The starting design is a nanobody that sits against strands and neighboring loops of a delta-60 repeat domain-containing protein from Pseudomonadota. All structures and binding outcomes here are computed predictions, not laboratory measurements.

Target: MDLTFDPGSAPDNIVYAVAHQPDGKVLIGGLFIRVNGTQRFRIARLNTDGSTDSTFQANVGTASVGPEVYALAVQPDGKVLVGGLFSTVNGVTRISVARLNTDGSLVTTFTS

Starting nanobody: EVQLVESGGGLVQAGGSLRLSCVASGITSGLILYAWYRQPPGNERDWVATIYRFVGSYADSVKGRFTVSRDNAKNTLYLQMNSLEPEDTATYYCWDFKNKIWGQGTLVTVSS

A model of the two together, with the target as the first chain:
């Protein structure tokens, strides 16, 4: 049995936020740690065919309870605002709010 | 093999409501990632709403008035449209991201 291929497989836990990008890609945020069999901690982007977008990678974390992403917004320049219950993004301290570039890297000039 | 059939369109006066349906047939997994688009007469298709699992995202022009939902037992997506305005007049289409398929559309006409 190949558990890495589940047709129509979704994130492995709850989704709280969905944001549609103008190019048709879709950002999702929530409690999940995997999407379509690929490791994605709490945030992922889906291609226009629903597959996981490998060009967007971000890791939302916390030192205590499990992190949660409650809100996502795609800004006009394509950057992404992320809100939730978390203390790190990509290993860098960001409390509850972070801004990401189009590839999921942190916007370093934006701090909470 | 995968087909989408929209229904529920019609003529409605401004301030009224309609519920559109999109029935998906031939799918091998549940309803995961779908969108509603609309095409006003003489214009390009505009994004209206996207649903991923049970969570929706909405264009600014419809936020607070439209709600996207689904019934997995019926393989049906819904678009509840409230407080309709003449600018909502369009042919409404559902979109299946995974299979890259449009439905045939359902016409909504909102009279003043």

Numbering runs sequentially along each chain, without an antibody scheme. The binder's CDR2 loop supplies much of the contact: Tyr52 lies against target Pro11, Val15, Val18, Ile28 and Leu46, while Arg53, Val55 and Ser57 follow the target between Pro11 and Val18. Binder Trp47, in the framework, and Thr50 hydrogen-bond to target His20. Leu33 in CDR1 and Phe97 in CDR3 meet target Val26, with Phe97 also reaching Thr48 and Asp49. This design is the current lead.

When S29V and S57T are modeled together, the complex is greatly destabilized. No reliable binding position emerges. In the lead, binder Ser29 in CDR1 has no lasting contact, whereas Ser57 hydrogen-bonds to the backbone of target Val18. Threonine's extra methyl might crowd that bond, though either swap could be responsible.

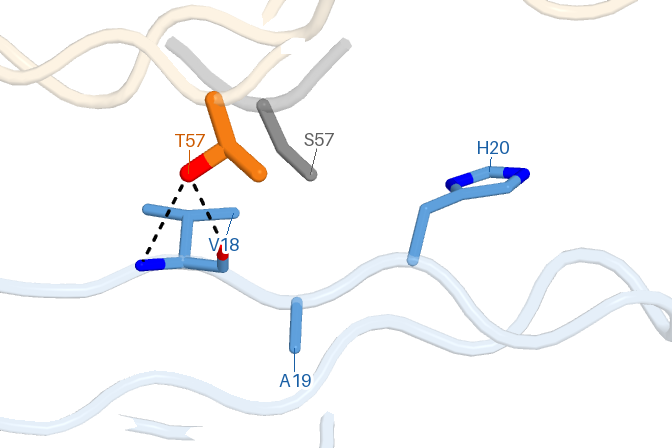
S57T beside target Val18, Ala19 and His20, with the old side chain gray, the new one orange and target residues blue. Each close-up shows one of several predicted models, with close polar atoms joined by dashes; only those that persist from model to model count as bonds in the text.

Engineered into the current lead, R53D and V55A tighten predicted binding. Binder Arg53 was hydrogen-bonded to the backbone of target Pro11; the shorter aspartate rests on target Val15 instead. Ala55 keeps only Val15 from the stretch valine covered, while binder Ser57 gains target Ala19. Smaller side chains may let CDR2 settle more comfortably. Both swaps are carried forward.

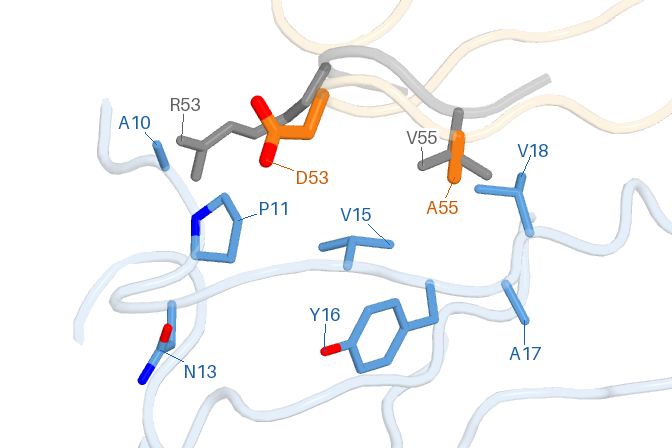
R53D and V55A near target Pro11 and Val15 through Val18.

It seems that L31R with F97Y is highly unfavorable to predicted binding. Binder Leu31 had no stable contact, and arginine hydrogen-bonds to the backbone of target Pro11 and Asn13. Tyr97 meets target Val26 and Thr48 as phenylalanine did. However, the nanobody shifts, and its Trp47 and Thr50 lose their bonds to target His20. New hydrogen bonds need not repay lost ones.

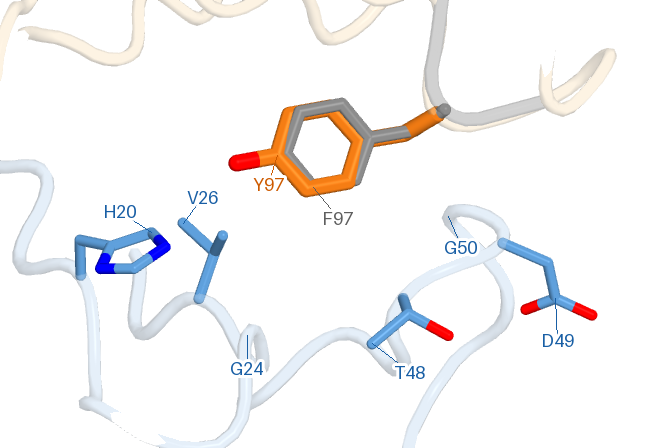
F97Y among target His20, Val26 and Thr48.

Modeling G56T with F97Y leaves the complex much less stable. Binder position 56, in CDR2, only grazes target Val18 before and after, and Tyr97 again keeps phenylalanine's partners. Binder Ala55 gains target Val18 and Lys100 gains target Asp49, but Leu33 leaves target Val26 and both His20 bonds disappear. That repeated loss casts suspicion on tyrosine's added hydroxyl.

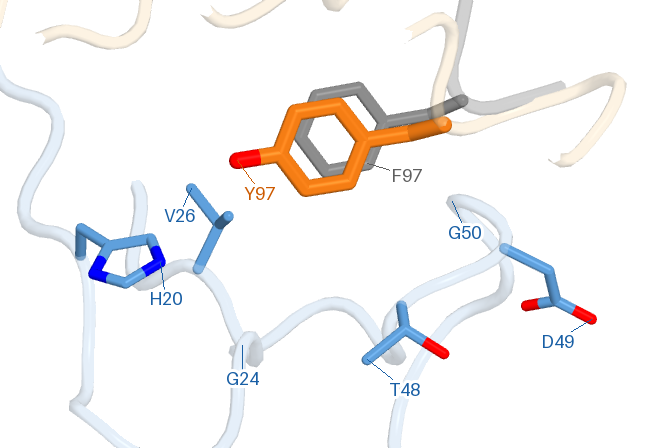
F97Y with target Gly24, Val26 and Asp49.

Built into the current lead, T50I and F97I sharply loosen predicted binding. The mutant has no dependable placement. Isoleucine cannot make binder Thr50's hydrogen bond to target His20, nor offer Phe97's flat ring to target Val26 and Thr48. Either loss could matter.

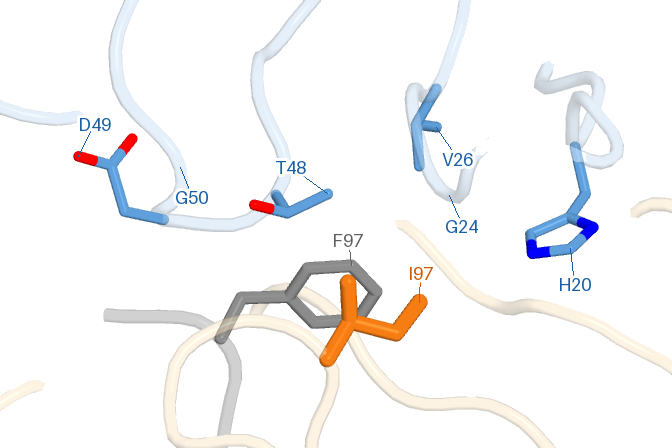
F97I near target His20, Val26 and Thr48.

The pair I32Y and Y52L appears favorable to predicted binding. Binder Ile32 in CDR1 had no persistent partner. Tyrosine lies against target Ser9, Ala10 and Gly50 and hydrogen-bonds to Asn36 and the Gly50 backbone, a plausible fit for a polar-tipped ring among exposed loops. Leu52 keeps target Pro11 and Val15 but gives up Val18, Ile28 and Leu46. Meanwhile, binder Asp53 gains a bond to the target's Val15 backbone, and Ala55 reaches Val18. The swaps share the credit, and this mutant becomes the current lead.

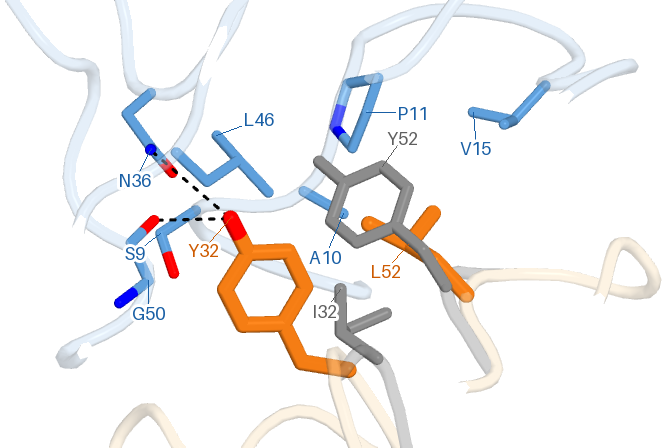
I32Y and Y52L among target Ser9, Pro11, Val15, Asn36 and Gly50.

When G30P and Y32F are modeled, the complex is strongly destabilized. Binder position 30 stays clear of the target. Phe32 rests on target Ser9, Pro11, Leu46 and Gly50, but makes neither of tyrosine's hydrogen bonds. The missing hydroxyl is a likely cost, although proline may also constrain CDR1.

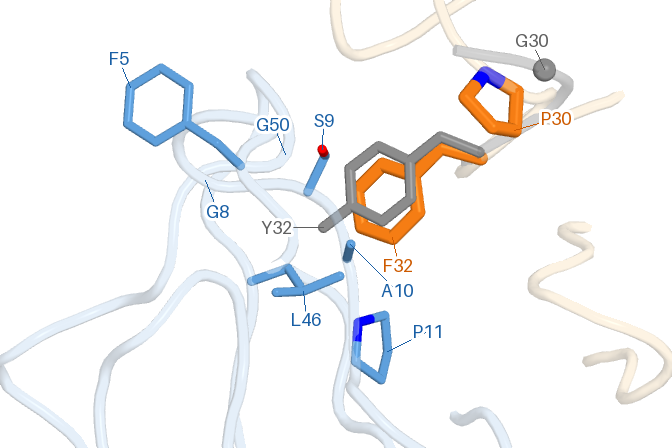
Y32F and G30P near target Ser9, Pro11, Leu46 and Gly50.

Introduced into the current lead, G30S and F97Y loosen predicted binding. Binder Ser30, like glycine, makes no sustained contact, and Tyr97 retains target Val26 and Thr48. Binder Tyr32 adds a bond to the target's Ser9 backbone, yet Trp47 and Thr50 again lose their bonds to target His20. This has now accompanied F97Y with three different companion swaps, suggesting that tyrosine here disturbs the neighboring polar contacts.

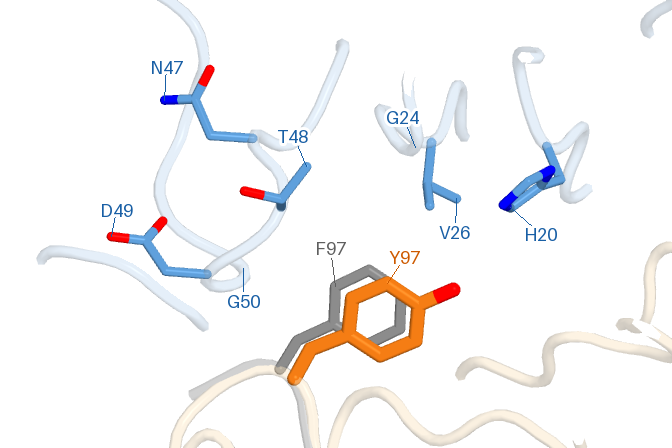
F97Y beside target His20, Val26 and Thr48.

Combining G56A with F97M looks very unfavorable to predicted binding. Binder Ala56 still just brushes target Val18, while Met97 keeps target Val26 but loses Thr48. Binder Tyr32 and Phe54 gain target Pro11 and Ile14, respectively. However, Tyr32 loses its Gly50 bond, Thr50 its packing against His20, and Leu52 its contact with Pro11. A flexible chain may brace the interface less well than a ring.

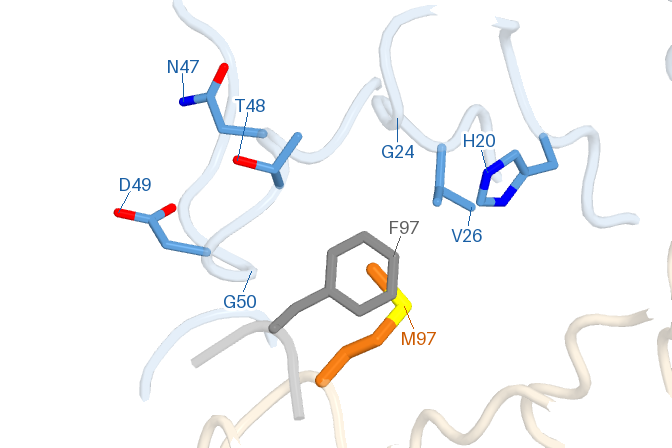
F97M near target Val26 and Thr48.

With A55G and F97S modeled, the complex loses much of its stability. No credible arrangement is found. In the lead, binder Ala55 lies along target Val15 through Val18, and Phe97 covers Val26 and Thr48. Both swaps remove nonpolar surface, probably leaving these patches poorly filled.

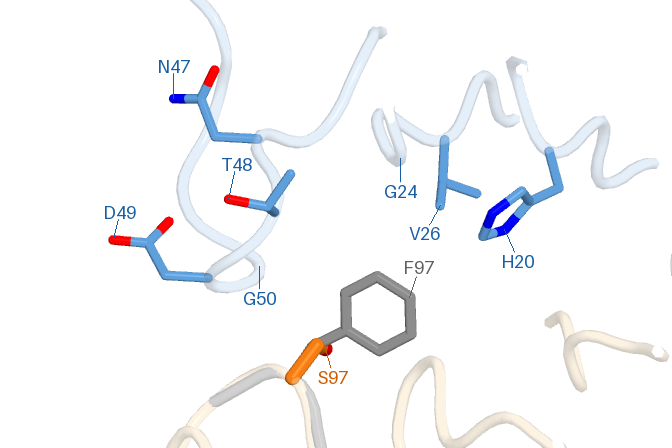
F97S, overlaid on the earlier design's pose, with target Val26 and Thr48.

Engineered into the current lead, Y32L and G56I greatly weaken predicted binding. The model cannot place the nanobody with confidence. Leucine lacks binder Tyr32's means of bonding to target Asn36 and Gly50, and isoleucine adds bulk where glycine skimmed target Val18. Earlier designs docked with isoleucine at 32, so losing tyrosine may not be the whole explanation.

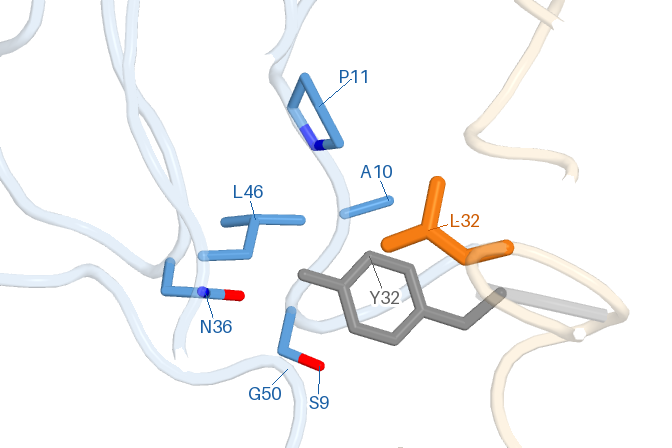
Y32L, overlaid on the earlier design's pose, with target Ser9, Asn36 and Gly50.

It seems that S29Y with Y32H is strongly unfavorable to predicted binding. Binder position 29, previously free, now glances off target Asp6 and Ser9, while His32 holds none of tyrosine's contacts. Binder Leu31 gains a backbone bond to target Ser9, but Leu52 loses target Pro11 and Ala55 loses Val15. Histidine may be too short to bridge the target's loops.

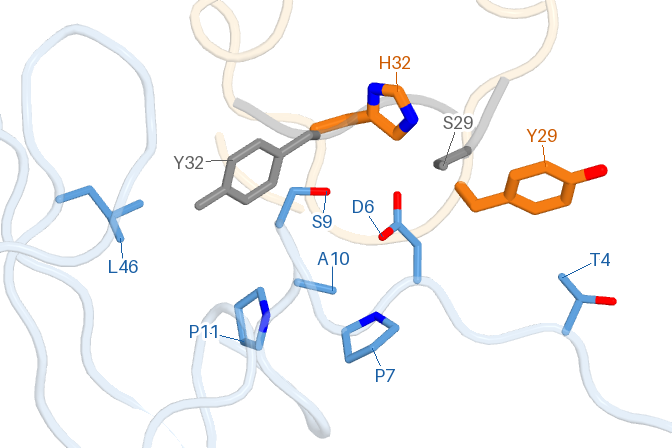
Y32H and S29Y near target Asp6, Ser9 and Ala10.

When Y32M and S57R are modeled, the complex is severely destabilized. The nanobody adopts a different position, with its Met32 far from tyrosine's site, against target Leu81, Val97 and Phe110. Binder Ser57 had touched target Val18 and Ala19 and bonded to the His20 backbone; arginine instead touches Ala17 and bonds to the Tyr16 backbone. These contacts probably reflect displacement from the better site.

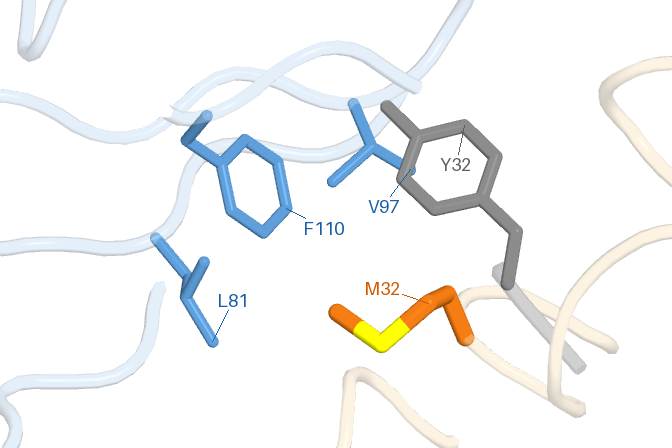
Y32M beside target Leu81, Val97 and Phe110, with the old binder overlaid on the new pose.

Added to the current lead, G30S and Y32K loosen predicted binding considerably. Binder position 30 remains unengaged, and Lys32 finds no regular partner where tyrosine joined target Ser9, Ala10, Asn36 and Gly50. Lysine has length and can donate hydrogen bonds, but may prefer water to this surface.

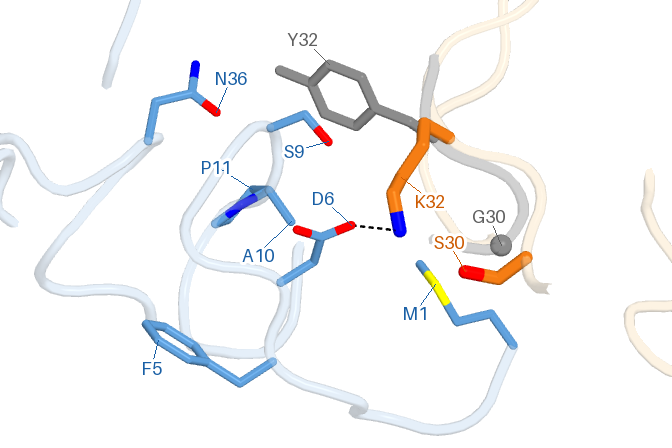
Y32K and G30S near target Ser9, Ala10 and Asn36.

Together, F97R and K98Y appear deeply unfavorable to predicted binding. The docking becomes uncertain. Binder Lys98 in CDR3 only skirted target Ser9 and Asp49, so the likelier problem is replacing Phe97 with a charged group beside nonpolar target Val26, though the bulkier Tyr98 could contribute.

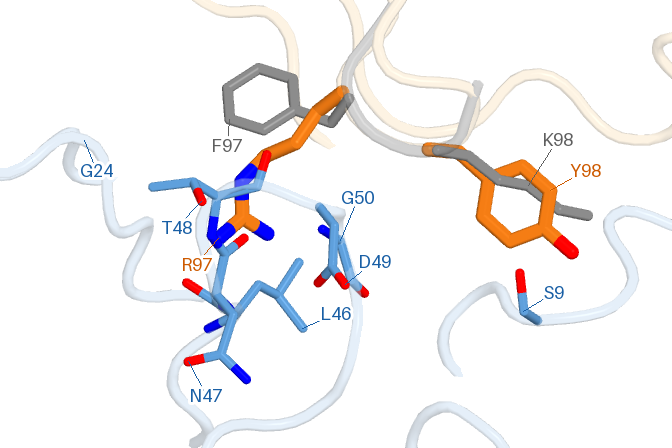
F97R and K98Y, overlaid on the earlier design's pose, with target Ser9, Thr48 and Asp49.

Modeling F97Q with K98R also greatly destabilizes the complex. Again, no convincing placement appears. Arginine preserves binder Lys98's charge near target Asp49, while glutamine replaces the ring on target Val26 and Thr48 with a polar amide. That contrast points toward position 97 without proving it.

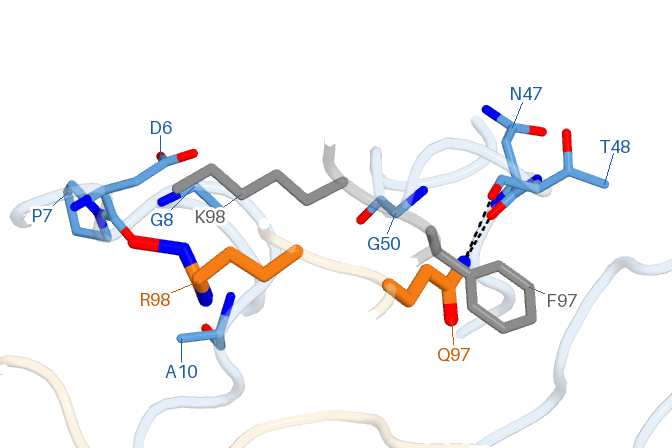
F97Q and K98R with target Asn47, Thr48 and Gly50.

The best design overall carries I32Y, Y52L, R53D and V55A. It is predicted to bind far better than the start, with a confidently modeled interface.

Its sequence is: EVQLVESGGGLVQAGGSLRLSCVASGITSGLYLYAWYRQPPGNERDWVATILDFAGSYADSVKGRFTVSRDNAKNTLYLQMNSLEPEDTATYYCWDFKNKIWGQGTLVTVSS

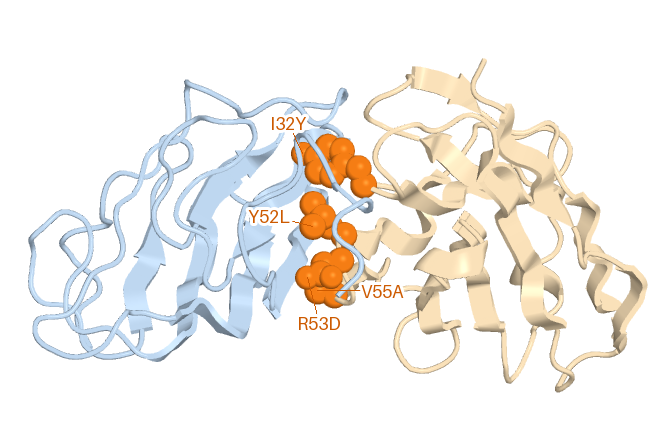
The whole final complex, with the target pale blue, the binder pale orange and side chains that differ from the start as orange spheres.

For this target, the predictions favor a tyrosine at binder position 32, whose ring and hydroxyl can link the target's Ser9, Ala10, Asn36 and Gly50. They favor phenylalanine at 97, joining Leu33 on target Val26, and the hydrogen-bonding Trp47 and Thr50 at target His20. Along the target from Pro11 to His20, they favor a compact CDR2: nonpolar Leu52 and Ala55, with short, polar Asp53 and Ser57 bonding to exposed backbone.

They argue against replacing Tyr32 or Phe97, even with close relatives, against enlarging Gly56 or Ser57, and against gaining peripheral contacts at the expense of the His20 bonds. Because every mutant carries two swaps, these preferences are inferences, best supported at positions 32 and 97, where many different replacements all accompany weaker predicted binding.